# Remodelling an antibody interface on an Mth938-like protein

A lysine on a helix of the target, flanked by glutamines and lying a turn away from a tyrosine, marks the site considered here. The target is an Mth938-like domain-containing protein from unclassified Gammaproteobacteria, possibly a single domain of it, and the binder is an antibody Fv. All structures and binding outcomes are computed, with no affinity measurements behind them.

Target sequence: MELTLQSIKSALFIKNYEDHSLYIGDKIYSGNILITNVVEKWNYNDKDSLDISHFKGVVSYEPEIIIYGTGMNLNIPESNIIYDIQKQGIGFEFMITESACKTFNLLVSENRKVAAVLVL

Starting Fv: VH: EVKLHQSGAELVNPGASVKISCKAPGYTFRNGAVEWVKQRPGHGLEWIGEIFQANGQTNYNEKFKDKATFTADTSSNTAYMQLSSLTSDDSAVYYCAKIYDRYWGQGTTVTVSS VL: DIELTQSPSSMYASLGERVTITCKASQDIKESLNWFQQKPGKSPKTLIYHADLLRDGVPSRFSGSGSGQDYSLIISSLEFEDMGIYYCLQHKSISGTFGGGTKLELK

This is the structural model for those sequences.
């Protein structure tokens, strides 16, 4: 279990975020991403209005908390999104993506069940 | 599977009040909202409102704003709904629920005598 | 308030039949819709949340679909235990609203 837990932490550890690229494990990601126990494309185009349907992938994971990285600039989500997620018993925090990466790494290192949706 | 446990059936006079309890597992109680639902015989379901036990925030269906009052006690993992000024229209089965956790109470029957 | 109109209000169906129950909202509810089953004398049971996400322990013959104002609950092959009343609930607004229900009875 200990070796498996360290392997999971290493596979999800965000090594760097720069120039719209995210470095996780041995891979480099461009474009918006969703992180649960795996890393995958986030089906949200940041030209569109954000709504609750964009969070289905992280909501169905049933994390303790969702970290929303808003990109290079802070973008405050509408209160109905926050309300709907919190009503389900899931924590929700939003911040610029650089800060979201640091917060995600910290929570994973504390063995918290955390999910992230990141605008790169 | 762990379910919400509600207080027992109530037979009450018109004009009285009743307080229904809803006990939940500890960590499940703390996260999210406890929701309250009314069902009269032969009728559908009506959403009464909710309470977020973490901060005590409440939201009420406007129809029930003067009828129902929600409270919560985090130390006992219990949510409460008080119904006031009871009339025959208040005779119903009342449920508490944490809908997204699929936890529903067994229901509490309130009967307002004539 | 956001109104939900369920159709049909009641129906008869045979074992093994594909059943579709619809829920129409008076406005776009952004897939903030839940489906419940209630058997006689029992509490409601959550089947579907967020329009198409299946709750743990719900048989795979149940599915949900829809967007905007138009949503459906589908039972791919009806079983005897599926008899009961089905409700939709929107939570797009703070004040949630149930549909009127659909009573499903064996032929």
């Amino acid at each position: 279990m200990e070796l498996t837990l360290q392997s999971i932490k290493s596979a999800l550890f965000i090594k760097n975020y720069e120039d719209h690229s995210l470095y996780i494990g041995d891979k480099i990601y461009s474009g918006n991403i969703l992180i649960t126990n795996v890393v995958e494309k986030w089906n949200y185009n940041d030209k569109d209005s954000l709504d609750i349907s964009h969070f289905k992938g992280v909501v169905s994971y049933e994390p303790e908390i969702i970290i929303y990285g808003t990109g290079m600039n802070l973008n405050i989500p509408e209160s109905n999104i926050i309300y709907d997620i919190q009503k389900q018993g899931i924590g929700f925090e939003f911040m610029i993506t650089e800060s979201a990466c640091k917060t995600f790494n910290l929570l994973v290192s504390e063995n918290r069940k955390v999910a992230a949706v990141l605008v790169l | 599977e762990v379910k919400l446990h509600q207080s027992g059936a109530e037979l009450v006079n018109p004009g009285a009040s009743v307080k229904i309890s809803c006990k939940a597992p500890g960590y499940t109680f703390r996260n999210g909202a406890v929701e309250w639902v009314k069902q009269r015989p032969g009728h559908g379901l009506e959403w009464i409102g909710e309470i977020f036990q973490a901060n005590g925030q409440t939201n009420y269906n406007e129809k029930f704003k003067d009828k129902a009052t929600f409270t919560a006690d985090t130390s006992s993992n219990t949510a409460y709904m008080q119904l006031s000024s009871l009339t025959s229209d208040d005779s119903a089965v009342y449920y508490c629920a944490k809908i997204y956790d699929r936890y529903w109470g067994q229901g509490t029957t309130v009967t307002v005598s004539s | 308030d956001i109104e939900l109109t369920q159709s049909p209000s009641s129906m008869y169906a045979s074992l093994g039949e594909r059943v579709t129950i619809t829920c129409k909202a008076s406005q776009d509810i952004k897939e903030s819709l839940n489906w419940f089953q209630q058997k006689p004398g029992k509490s409601p049971k959550t089947l579907i949340y967020h329009a198409d996400l299946l709750r743990d322990g719900v048989p795979s013959r149940f599915s949900g679909s829809g967007s905007g104002q138009d949503y459906s609950l589908i039972i791919s092959s009806l079983e005897f235990e599926d008899m009961g009343i089905y409700y939709c609930l929107q939570h797009k607004s703070i004040s949630g609203t149930f549909g009127g229900g659909t009573k499903l009875e064996l032929k």

Residues are numbered sequentially along each chain, not by an antibody convention. In the starting model, the target's lysine, K87, forms salt bridges with heavy-chain E35 and E50, while light-chain E31 and D52 pair with target K56. Each trial alters the best design so far, called the parent.

## 1. Heavy-chain G32→P and light-chain Y49→E

Heavy-chain G32, in CDR-H1, grazes target Q86, K87 and G89; light-chain framework residue Y49 lightly touches target V59 and S60. Predicted affinity decreases sharply, and the starting design remains the parent. No reliable complex emerges. Proline may distort the loop, or glutamate may be a poor substitute for an aromatic ring, but the effects cannot be separated.

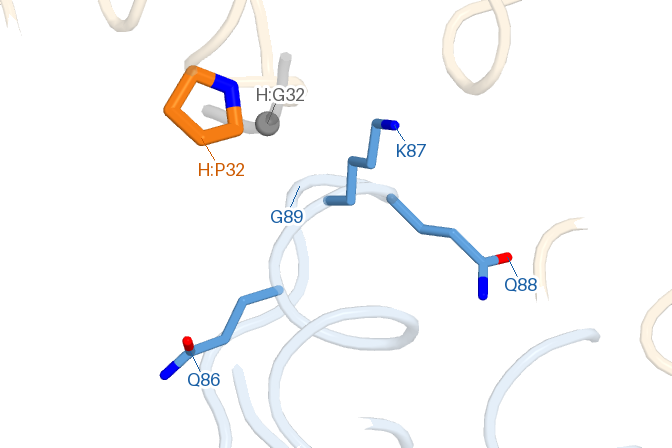
Heavy-chain G32→P beside target Q86, K87, Q88 and G89, with the old side chain gray, the new one orange and target residues blue. Here and below, any dashes link polar atoms that lie close in one sampled model; some don't hold up in repeat predictions, and the text doesn't count them.

## 2. Heavy-chain A33→E and Y100→H

Heavy-chain A33 makes a backbone-to-backbone hydrogen bond with target K87, and Y100, in CDR-H3, rests against target K87 and Q88. The variant comes out far behind in the prediction and is discarded. Its binding geometry is uncertain. Either a long acid or a smaller, more polar ring could disturb the fit around the lysine.

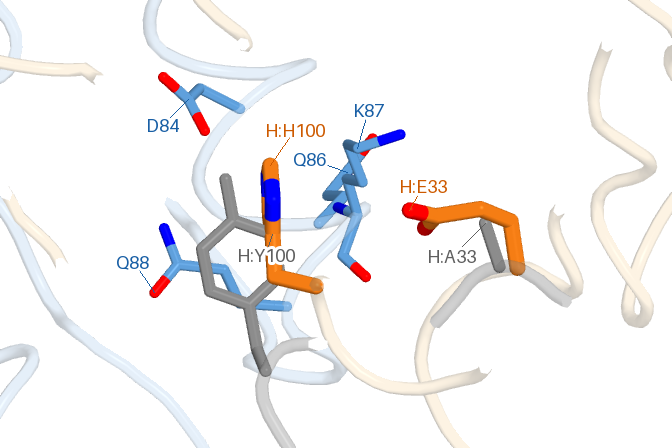
Heavy-chain A33→E and Y100→H, laid onto the parent's pose, near target D84, Q86, K87 and Q88.

## 3. Heavy-chain I99→N and light-chain S93→G

Neither heavy-chain I99 in CDR-H3 nor light-chain S93 in CDR-L3 touches the target consistently. With these replacements predicted affinity increases, and both are carried forward.

N99 now lies against target Q88, a plausible partner for a small amide, while G93 has no steady contact. Heavy-chain A33 and F52 gain packing on target K87 and Q86, respectively. Heavy-chain R102 takes over the salt bridge to target E62 from light-chain R55, and heavy-chain E35 loses its bridge to K87. The gain may reflect this wider resettling and cannot be assigned to either replacement.

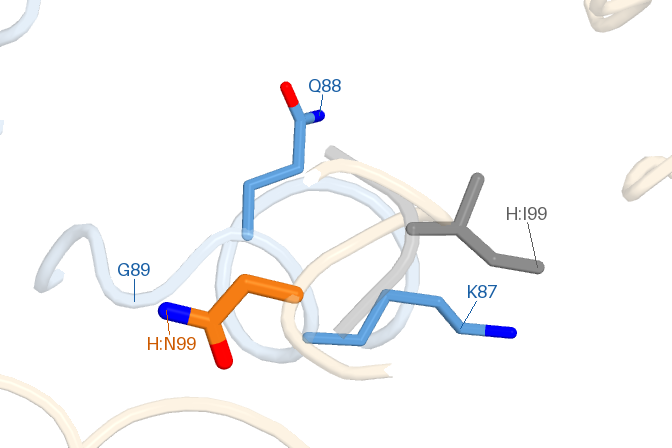
Heavy-chain I99→N near target K87, Q88 and G89, with the old binder laid onto the new pose.

## 4. Light-chain K92→L and I94→P

In CDR-L3, light-chain K92 brushes target N80, and I94 has no persistent contact in this parent. The pair comes out ahead in the prediction, giving a new parent. P94 packs against target Y83, L92 skims target I52 and D84, and light-chain H91 gains packing on K87. Proline stacks well on aromatic rings and may stiffen the loop, although the leucine could also contribute.

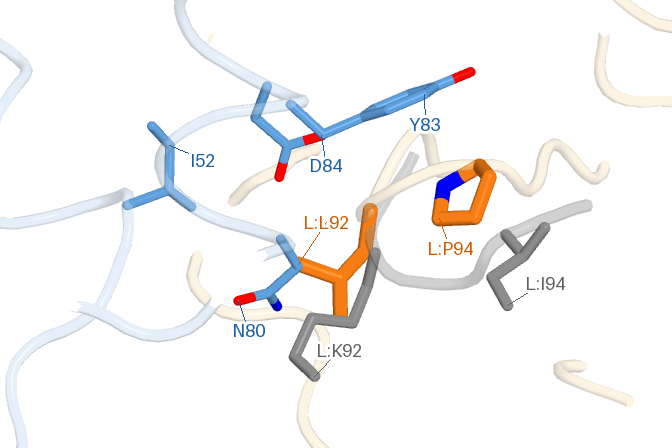
Light-chain K92→L and I94→P with target I52, N80, Y83 and D84.

## 5. Heavy-chain E50→K

Heavy-chain E50, in CDR-H2, packs against and hydrogen-bonds to target Y83 while forming a salt bridge with K87. Reversing its charge brings a large decrease in predicted affinity, so the parent stands. The model finds no dependable placement for the Fv. Repulsion between the new lysine and target K87 is the likely cause.

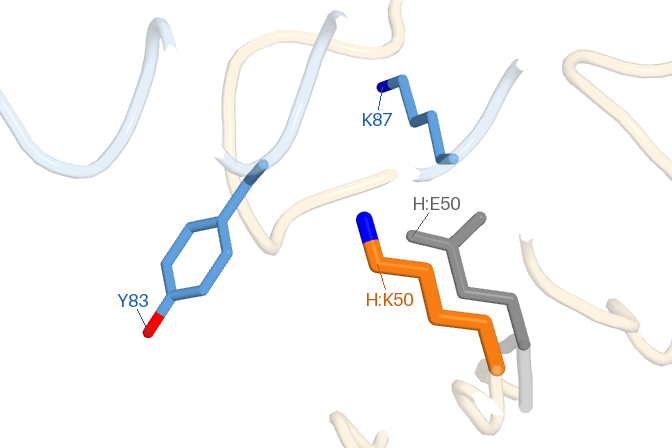
Heavy-chain E50→K beside target Y83 and K87.

## 6. Heavy-chain N99→Q and light-chain H50→D

Heavy-chain N99 sits against target Q88. Light-chain H50, in CDR-L2, hydrogen-bonds to that glutamine and meets target K56 through packing and a backbone hydrogen bond. Predicted affinity decreases, and neither replacement is kept. D50 preserves the K56 contacts but loses the bond to Q88, which Q99 only grazes. A looser hold on Q88, from either side, probably accounts for the loss.

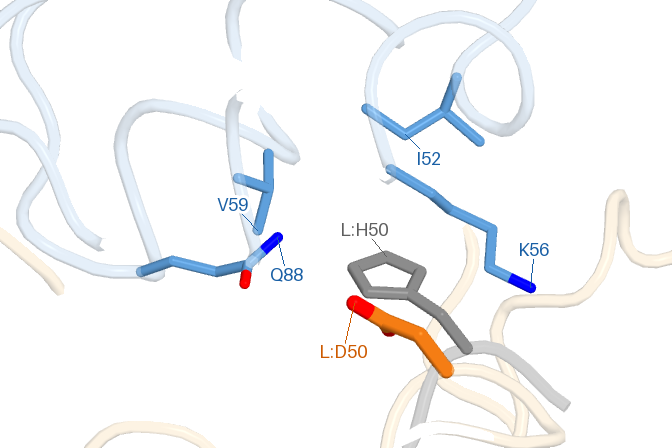
Light-chain H50→D among target I52, K56, V59 and Q88.

## 7. Heavy-chain E50→Y

Tyrosine replaces the heavy-chain glutamate that engages target Y83 and K87. Predicted affinity is essentially unchanged, and the parent is retained. Y50 packs against K87, giving up the salt bridge and the contacts with Y83. Heavy-chain Q57 now hydrogen-bonds to Y83 and Y100 engages target D84, while light-chain H91 loses its packing on K87. These exchanges apparently balance, suggesting that the position can do without a negative charge even though it tolerates lysine poorly.

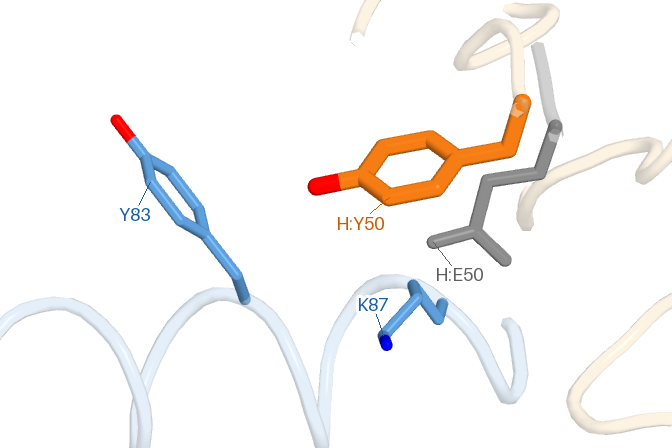
Heavy-chain E50→Y beside target Y83 and K87.

## 8. Heavy-chain N99→L and light-chain K30→R

Heavy-chain N99 contacts target Q88, and light-chain K30, in CDR-L1, lies against target D51. In the prediction this variant falls well behind and is dropped. R30 adds a salt bridge to D51, but L99 makes no steady contact, and light-chain H91 loses a hydrogen bond to K87. Leucine resembles the original isoleucine in failing to engage Q88, which points to a preference for asparagine without clearing the arginine of blame.

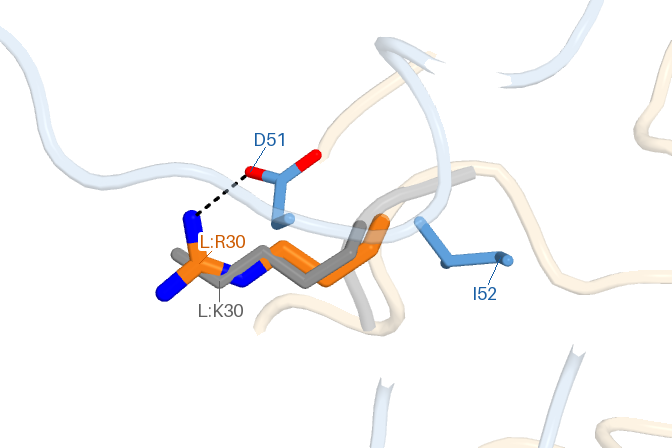
Light-chain K30→R next to target D51 and I52.

## 9. Heavy-chain G32→N and light-chain S32→G

Heavy-chain G32 skirts the target from Q86 to G89, and light-chain S32 just reaches target I52. Predicted affinity decreases steeply, leaving the parent in place. No trustworthy pose is obtained. Losing the heavy-chain glycine is the feature shared with trial 1, though a second replacement again obscures the cause.

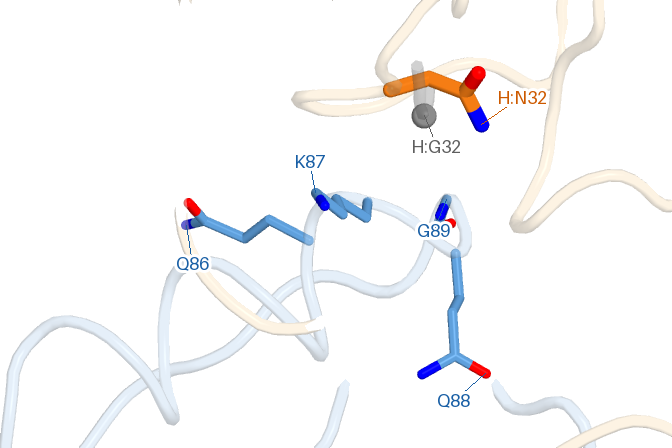
Heavy-chain G32→N beside target Q86, K87, Q88 and G89.

## 10. Heavy-chain A33→N and light-chain P94→A

Heavy-chain A33 packs on target K87 and bonds to its backbone; light-chain P94 rests on target Y83. The combination comes out behind in the prediction and is not adopted. N33 keeps the alanine's contacts, but A94 no longer holds Y83, and heavy-chain E50 loses its hydrogen bond to Y83 and bridge to K87. New contacts from heavy-chain Q57 to Y83 and Y100 to K87 seem insufficient to compensate. Either the missing proline ring or the bulkier asparagine may be responsible.

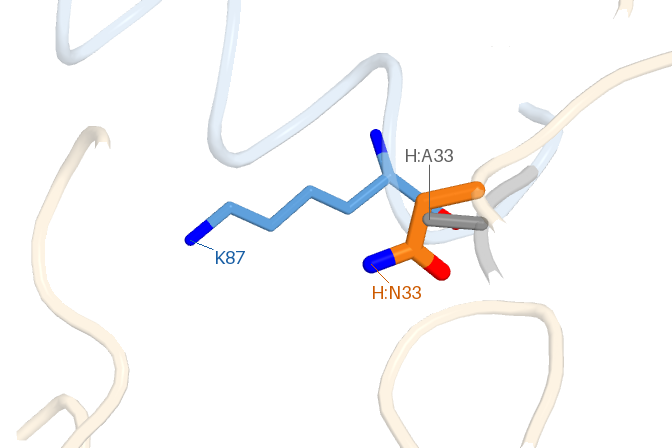
Heavy-chain A33→N against target K87.

## 11. Heavy-chain A33→T

Heavy-chain A33, with its packing and backbone bond to target K87, is now replaced alone. Predicted affinity increases, and the threonine variant becomes the parent. T33 retains these contacts and adds a side-chain hydrogen bond to the K87 backbone, while light-chain H50 gains packing on Q88. Heavy-chain E50 loses its salt bridge to K87, and light-chain H91 a hydrogen bond to it. A compact hydroxyl-bearing side chain seems to fit well enough to outweigh these losses.

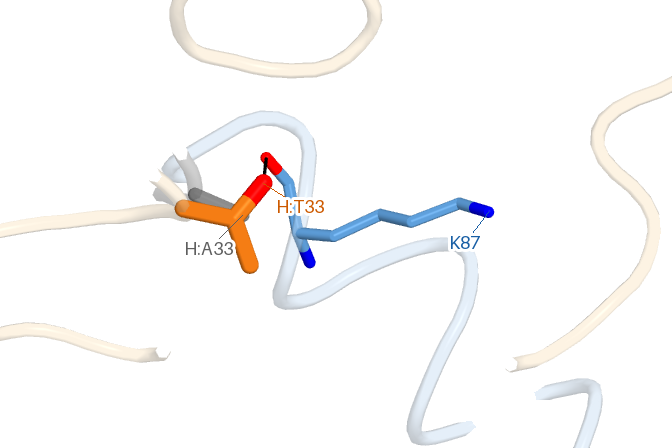
Heavy-chain A33→T against target K87.

## 12. Heavy-chain G32→S

Heavy-chain G32 makes only glancing contact with target Q86, K87 and G89. Serine alone puts the design far behind in the prediction, so glycine stays. The complex cannot be modelled with confidence. Since the proline and asparagine variants fare similarly, the loop probably needs either a backbone conformation peculiar to glycine or the close approach that an absent side chain allows.

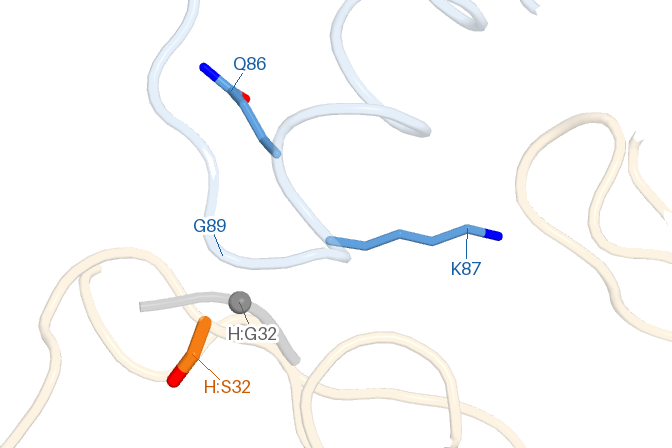
Heavy-chain G32→S, laid onto the parent's pose, beside target Q86, K87 and G89.

## 13. Heavy-chain Y100→F

This replacement removes the hydroxyl from heavy-chain Y100, which packs on target K87 and Q88. The result is a decrease in predicted affinity, and tyrosine is retained. F100 still packs on K87 and gains a backbone bond to it, but leaves Q88. Light-chain H50 also loses packing on Q88, and heavy-chain N59 loses its contacts with target Y83. The hydroxyl may help position the ring, although no specific bond explains its value.

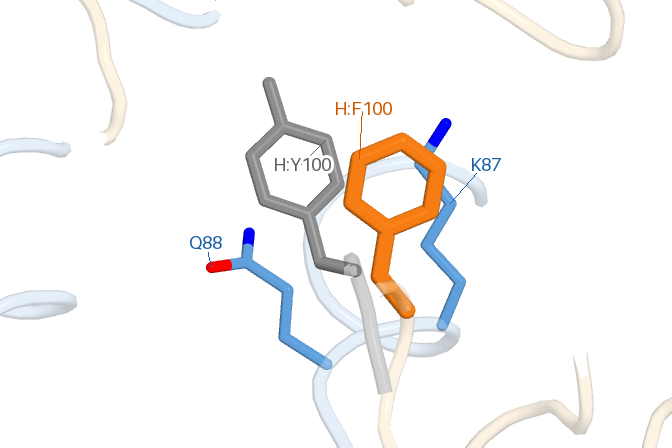
Heavy-chain Y100→F with target K87 and Q88.

## 14. Heavy-chain T33→D and light-chain L53→G

Heavy-chain T33 packs on target K87 and bonds to its backbone, while light-chain L53, in CDR-L2, covers target K56 and S60. Predicted affinity decreases greatly, and the parent is kept.

Heavy-chain D33, E35 and E50 all form salt bridges with K87, yet the threonine's side-chain bond is gone and G53 makes no steady contact. Heavy-chain N59 also releases target Y83, and light-chain K30 releases D51. Lost packing and the cost of crowding acids together may both outweigh the added attraction.

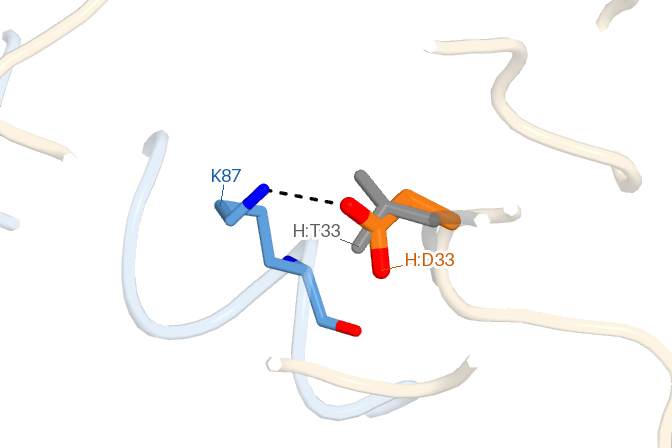
Heavy-chain T33→D against target K87.

## The final design and the preferences of the site

The best design comes from trial 11 and carries heavy-chain A33→T and I99→N with light-chain K92→L, S93→G and I94→P. It comes out far ahead of the start in the prediction, with a confidently modelled interface.

Final Fv: VH: EVKLHQSGAELVNPGASVKISCKAPGYTFRNGTVEWVKQRPGHGLEWIGEIFQANGQTNYNEKFKDKATFTADTSSNTAYMQLSSLTSDDSAVYYCAKNYDRYWGQGTTVTVSS VL: DIELTQSPSSMYASLGERVTITCKASQDIKESLNWFQQKPGKSPKTLIYHADLLRDGVPSRFSGSGSGQDYSLIISSLEFEDMGIYYCLQHLGPSGTFGGGTKLELK

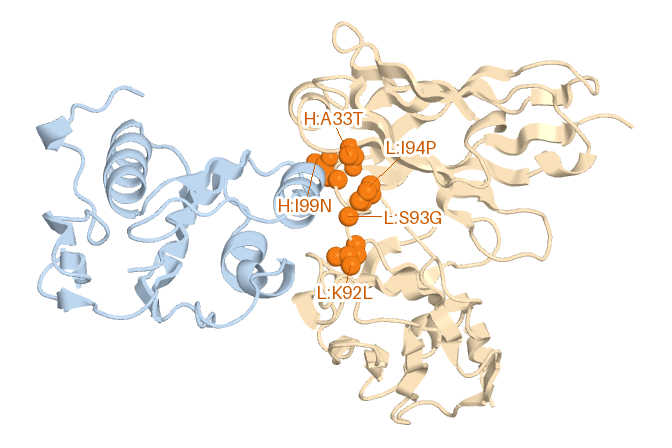
The final complex, with the target pale blue, the binder pale orange and side chains that differ from the start as orange spheres.

The predictions favor enclosing target K87 with packing and hydrogen bonds: glycine at heavy-chain 32, threonine at 33 and tyrosine at 100, supported by light-chain H91 and G93. Heavy-chain 50 accepts glutamate or tyrosine. On evidence from paired replacements, target Q88 suits asparagine at heavy-chain 99 and histidine at light-chain 50, Y83 suits proline at light-chain 94, and K56 and S60 suit leucine at light-chain 53. Salt bridges from light-chain E31 and D52 to target K56, and from heavy-chain R102 to target E62, complete the interface but remain untested.

The predictions disfavor a side chain at heavy-chain 32, lysine at heavy-chain 50 and loss of the Y100 hydroxyl. Less certainly, they argue against acids at heavy-chain 33 and against trading close packing for extra salt bridges.